Engineer: The target is the cyanophage baseplate Pam3 plug gp18 domain-containing protein from Dibbivirus.

Target sequence: MIFFELEPGLTDQTIHETLDGVPVTLRFIWNERFQYWTMSIYDRQQAPIIVGIKLVRDYKLIGRYNLSELAGDFVFYRVSGGSEEATADSLGNDFELVYLSKEEADVI

Starting nanobody, numbered sequentially: QVQLQESGGGLVQPGGSLRLSCAASGSSFIIPQEGWYRQPPGKQREWVATINHRGKISYADSVKGRFAISRDNAKNTVYLQMNDLKPEDTAVYYCNAEQILSSSWGQGTQVTVSS

Analyst: All structures and binding outcomes here are computed predictions, not measurements.

Engineer: Does editing the binder's Thr50 to Gln weaken or strengthen its grip?

Analyst: Neither; predicted binding is essentially unchanged, and the starting design stays the reference. Thr50, in CDR2, only grazes the target's Val79. With Gln the pose is uncertain, so its contacts explain little.

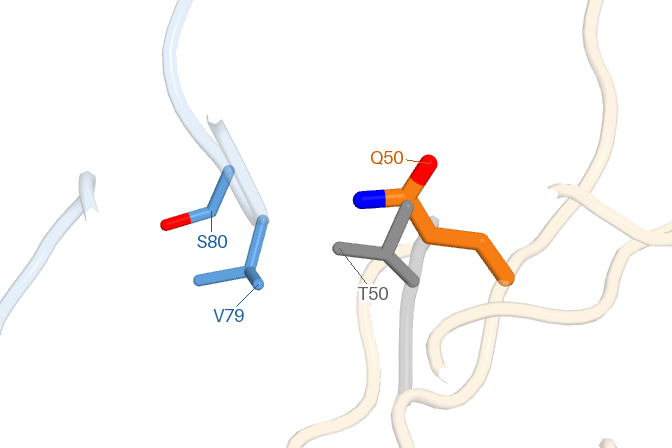
Thr50 to Gln near the target's Val79 and Ser80, with the old side chain gray, the new one orange and target residues blue. Each close-up shows one of several predicted models, with close polar atoms joined by dashes; the discussion ignores those that don't recur across predictions.

Engineer: With Phe29 to Leu and Arg54 to Asn, would binding get stronger?

Analyst: Yes, it is predicted to, and this becomes the reference. In CDR1, Leu29 keeps Phe's contact with the target's Met1 and Glu104 but loses Val107. In CDR2, Asn54 gives up Arg's salt bridges to the target's Glu5 and Glu96, along with its backbone hydrogen bonds. These losses don't explain the gain.

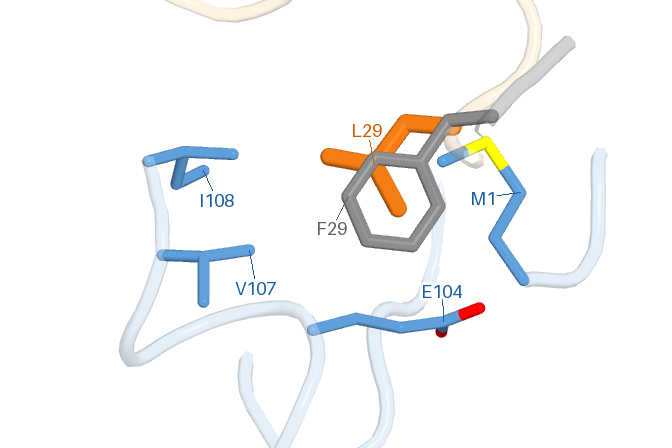
Phe29 to Leu beside the target's Met1, Glu104 and Val107.

Engineer: Would Leu101 to Glu strengthen the grip?

Analyst: No, the predicted grip is far weaker. Leu101, in CDR3, rests against the target's Asp58, Lys60, Val75 and Ile108, while the Glu candidate has no reliable pose. A carboxylate probably suits neither the hydrophobic neighbors nor Asp58.

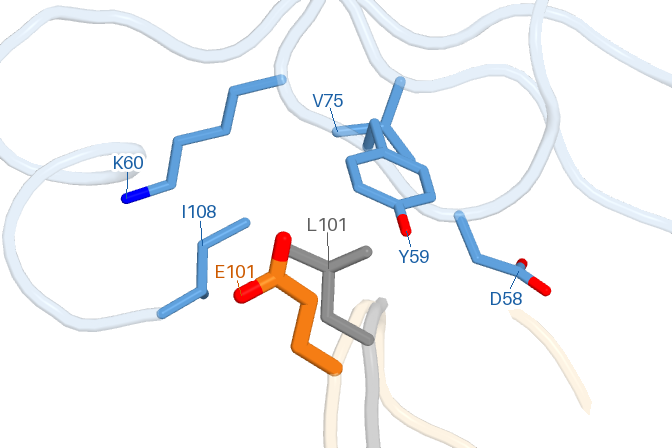
Leu101 to Glu among the target's Asp58, Lys60, Val75 and Ile108.

Engineer: Should a candidate with Gln33 to Leu and Asn54 to Arg keep, gain or lose binding?

Analyst: It is expected to lose binding. Leu33, in CDR1, settles against the target's Val79, which Gln only brushed, and Arg54 recovers salt bridges to the target's Glu5 and Glu96. Both look favorable, so the contacts don't account for the decline.

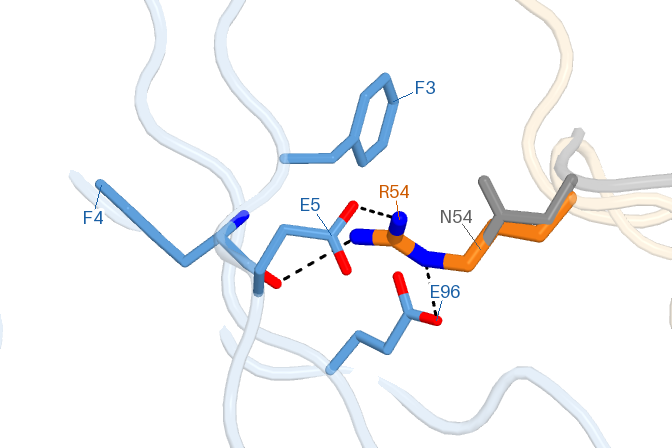
Asn54 to Arg near the target's Phe4, Glu5 and Glu96.

Engineer: Is Leu29 to Arg worth keeping?

Analyst: No, predicted binding declines. Leu29 lies against the target's Met1 and Glu104, and with Arg the binder's placement is uncertain. Any attraction to Glu104 apparently fails to replace the nonpolar contact.

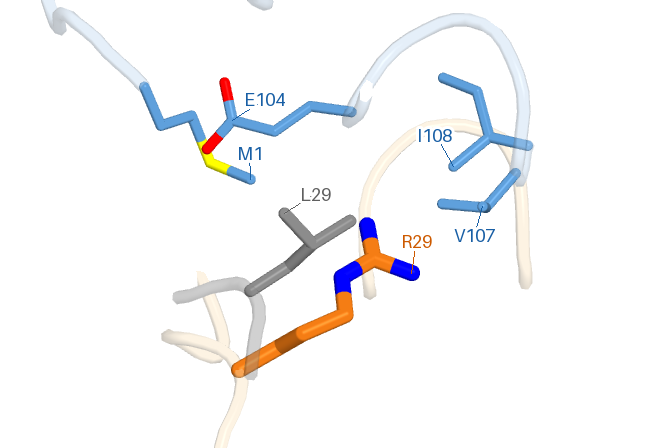
Leu29 to Arg beside the target's Met1 and Glu104.

Engineer: True or false: the Pro32 to Val candidate binds about as well as the reference?

Analyst: False; it is predicted to bind worse. Pro32, in CDR1, leans on the target's Tyr77, and Val leaves the pose in doubt. Proline's rigidity may help hold the loop in this particular design.

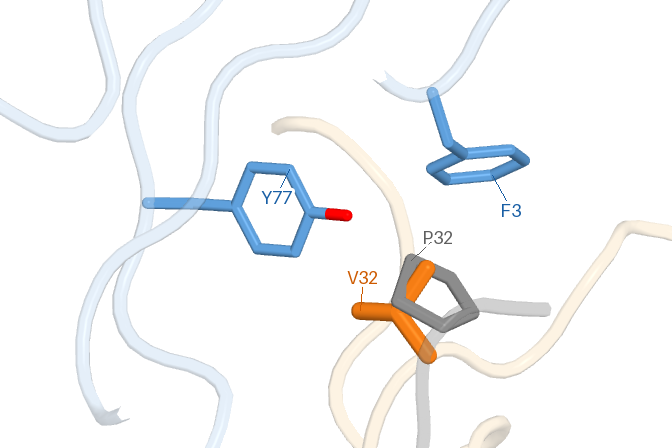
Pro32 to Val near the target's Phe3 and Tyr77.

Engineer: Do Leu29 to Asn, Ile30 to Phe and Gln33 to Lys together weaken or strengthen the grip?

Analyst: They weaken the predicted grip. In the reference, these CDR1 positions meet the target's Met1 and Glu104, its Phe3, and, lightly, its Val79 and Ser80. The candidate has no dependable pose, and no single edit can be blamed.

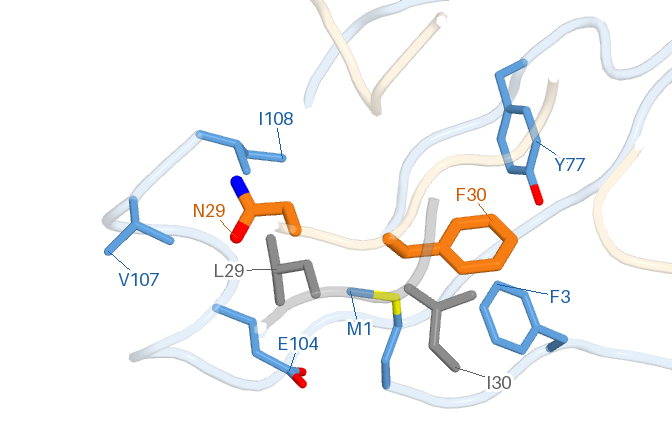
Ile30 to Phe and Leu29 to Asn near the target's Met1, Phe3 and Glu104.

Engineer: With Pro32 to Val, Asn54 to Arg and Ile100 to Phe, would binding get stronger?

Analyst: Yes, in the prediction, and all three enter the reference. Phe100, in CDR3, keeps Ile's contacts with the target's Val75, Tyr77, Val98 and Ile108 and also reaches Met1 and Phe3. Val32 still meets the target's Tyr77, and Arg54 pairs with its Glu96. The binder's framework joins in, Tyr37 bonding to the target's Arg78 and Trp47 covering Gly81 and Gly82, though some CDR1 and CDR2 contacts go. Fuller coverage of the hydrophobic patch is a plausible cause, but Phe isn't tested alone.

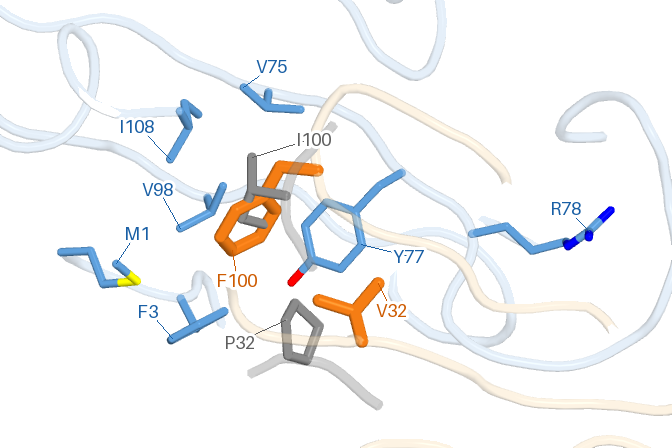
Ile100 to Phe and Pro32 to Val by the target's Met1, Phe3, Tyr77 and Val98.

Engineer: Would Ser58 to Ala with Glu98 to Leu strengthen the grip?

Analyst: No, the modelled grip weakens. Glu98, in CDR3, forms salt bridges with the target's Arg57 and Arg78, despite sitting near Asp58, whereas Leu merely skims Tyr77 and Arg78. Ala58, in CDR2, loses Ser's faint touch on the target's Ser80 and Gly81, and the framework contacts go too. The missing charge pairing may be responsible, though the edits aren't separated.

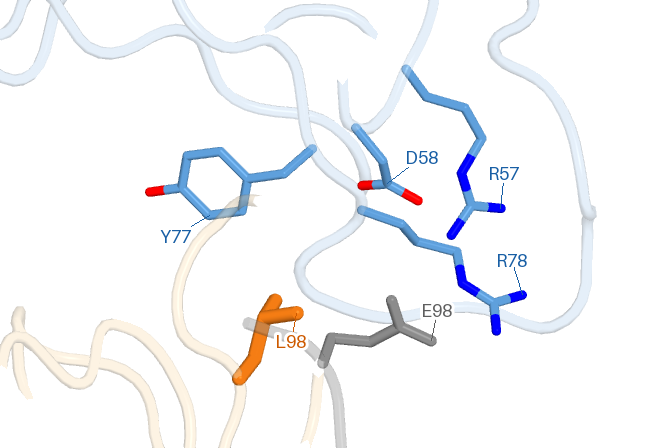
Glu98 to Leu near the target's Arg57, Asp58 and Arg78.

Engineer: Should Phe100 to Leu keep, gain or lose binding?

Analyst: It is expected to lose binding. Leu retains the target's Val75, Tyr77 and Val98 and touches the target's own Leu100, but misses Met1, Phe3 and Ile108. It seems too small to span the patch.

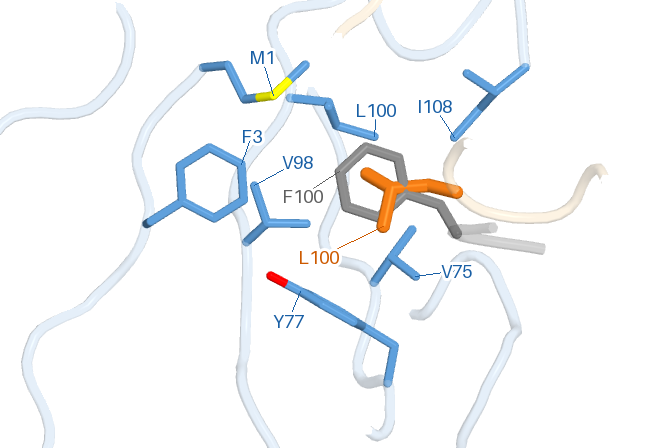
Phe100 to Leu among the target's Met1, Phe3, Tyr77 and Leu100.

Engineer: Is Phe100 to Lys worth keeping?

Analyst: No, predicted binding falls sharply, and no trustworthy pose emerges. Lys would bring a charge into the hydrophobic patch that the ring covers, which is probably costly.

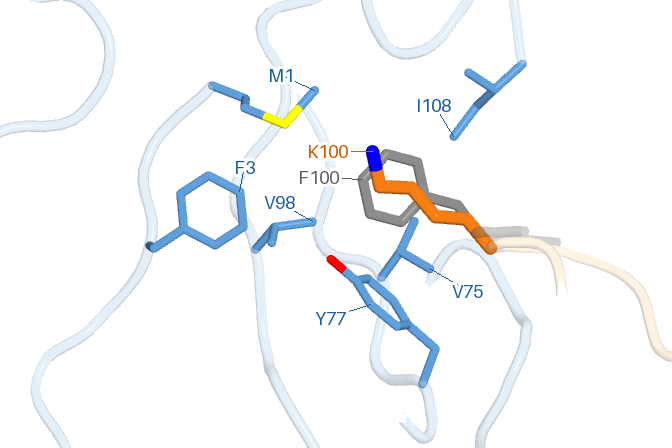
Phe100 to Lys among the target's Phe3, Val75, Tyr77 and Val98.

Engineer: True or false: a candidate with Leu29 to Val, Val32 to Leu and Phe100 to Pro binds about like the reference?

Analyst: False; it is predicted to bind worse, in a shifted pose. Of Phe's target partners, Pro100 keeps only Val75 and Ile108, while adding Leu100. The binder's Leu32 spreads over the target's Phe3, Tyr77 and Val98, and Val29 loses a light touch on Val107. Leu32 may be partly filling the ring's place, without making up for the combined changes.

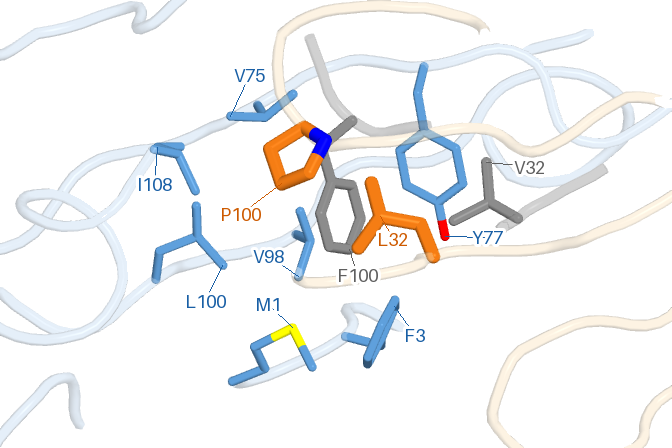
Phe100 to Pro and Val32 to Leu near the target's Phe3, Val75, Tyr77 and Val98.

Engineer: Does Phe100 to Val weaken or strengthen the grip?

Analyst: It greatly weakens the predicted grip and leaves the pose unresolved. Val is nonpolar but short, suggesting that the patch from the target's Met1 to Ile108 needs bulk as well as hydrophobicity.

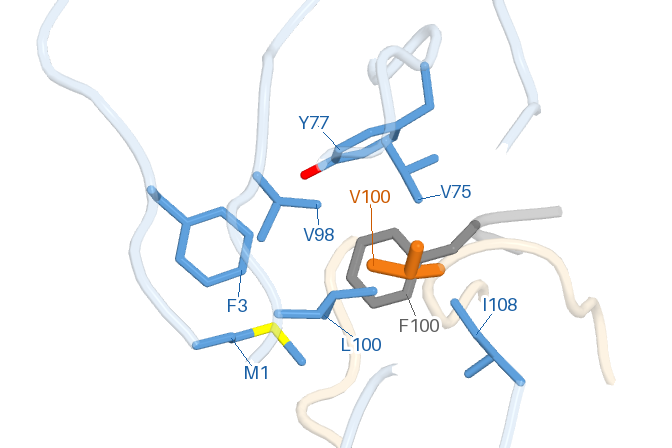
Phe100 to Val among the target's Met1, Phe3, Tyr77 and Ile108.

Engineer: With Gln33 to Leu alone, would binding get stronger?

Analyst: Yes, the prediction improves, making this the reference. Gln33 hydrogen-bonds to the backbone of the target's Val79, Ser80 and Gly81, while Leu nestles against Arg78, Val79 and Ser80. Nonpolar contact appears to be worth more here. This edit lost earlier alongside Asn54 to Arg, so the surrounding design evidently matters.

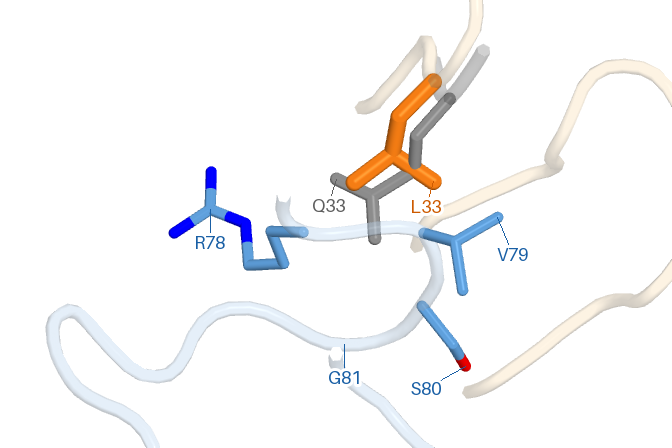
Gln33 to Leu along the target's Arg78, Val79, Ser80 and Gly81.

Engineer: Would Thr50 to Ile, Ser58 to Asp and Leu101 to Asp strengthen the grip?

Analyst: No, the predicted grip is much weaker, with no settled pose. In the reference, Thr50 hydrogen-bonds to the target's Gly81 backbone and Ser58 to its Ser80, while Leu101 contacts its Tyr59, Lys60, Val75 and Ile108. Asp101 echoes the poor result with Glu there, but the other edits may contribute.

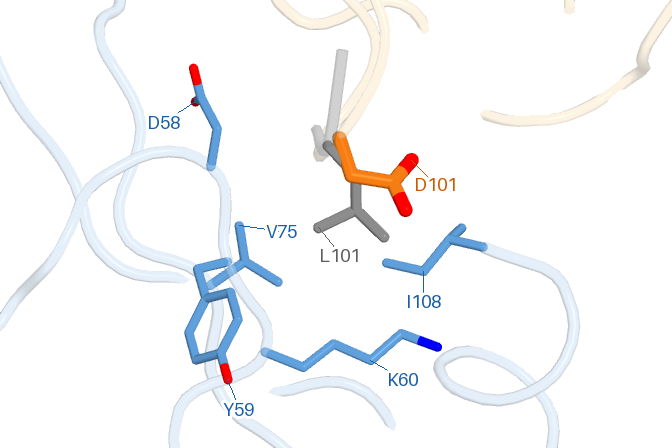
Leu101 to Asp among the target's Tyr59, Lys60, Val75 and Ile108.

Engineer: Should Ser58 to Val keep, gain or lose binding?

Analyst: It is expected to gain binding and becomes the reference. Val trades the hydrogen bond to the target's Ser80 for a glancing contact, and the binder's Lys56 eases away from that residue too. The contacts offer no explanation for the gain.

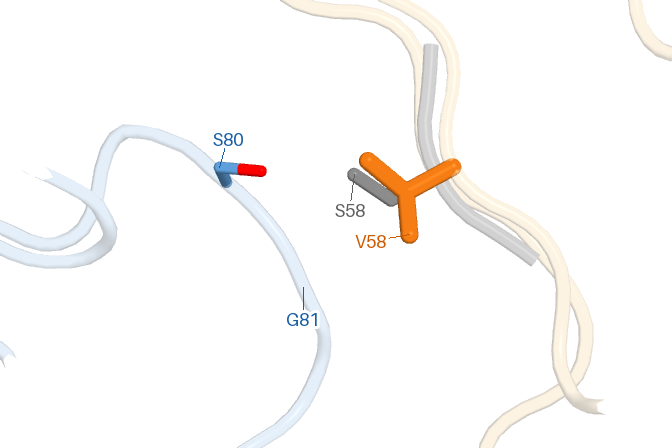
Ser58 to Val near the target's Ser80 and Gly81.

Engineer: Is Lys56 to Gly worth keeping?

Analyst: Yes, predicted binding improves, and the reference takes it. Lys56, in CDR2, hardly reaches the target's Ser80, and Gly makes no lasting contact. Nearby, however, the binder's His53 gains contact with the target's Phe3 and a hydrogen bond to Glu96, while Arg54 adds a salt bridge to Glu5. Glycine may let the loop settle more favorably.

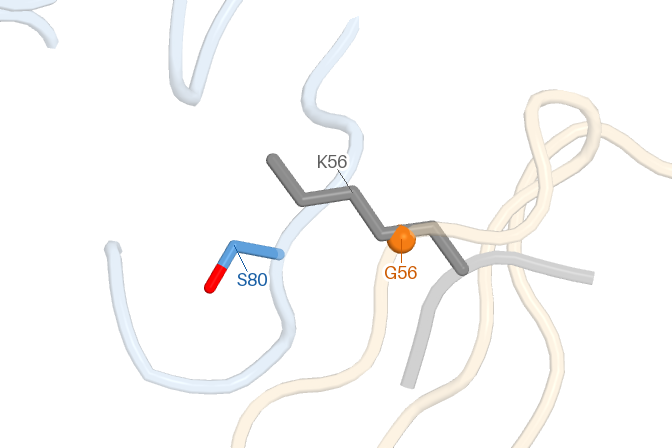
Lys56 to Gly near the target's Ser80.

Engineer: Which design is best overall?

Analyst: That one, predicted to bind far better than the start, with a confidently modelled interface. It carries Phe29 to Leu, Pro32 to Val, Gln33 to Leu, Lys56 to Gly, Ser58 to Val and Ile100 to Phe, with Arg54 restored.

Final sequence: QVQLQESGGGLVQPGGSLRLSCAASGSSLIIVLEGWYRQPPGKQREWVATINHRGGIVYADSVKGRFAISRDNAKNTVYLQMNDLKPEDTAVYYCNAEQFLSSSWGQGTQVTVSS

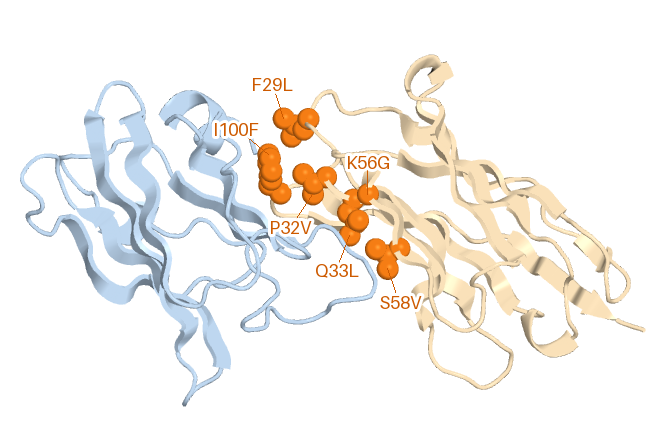
The whole final complex, with the target pale blue, the binder pale orange and side chains that differ from the start as orange spheres.

Engineer: What does this target want from a binder?

Analyst: The predictions favor a hydrophobic center in CDR3: a large ring at binder position 100 across the target's Met1, Phe3, Val75, Tyr77, Val98 and Ile108, with Leu101 beside it. Nonpolar residues at binder positions 29, 32 and 33 extend that surface.

Around it, the favored design pairs its Glu98 with the target's Arg78, and its Arg54 with Glu5 and Glu96, although Arg54's own benefit is unproven. Its Tyr37, Trp47, Thr50 and Asn52 hold the target's stretch from Arg78 to Gly82, and its His53 meets Phe3 and Glu96. Gly56 and Val58 help with little direct contact.

The predictions argue against smaller or charged side chains at binder position 100, acids at 101 and Arg at 29. Edits at 32 and 33 are best judged in context, since their predicted outcomes change with the rest of the design.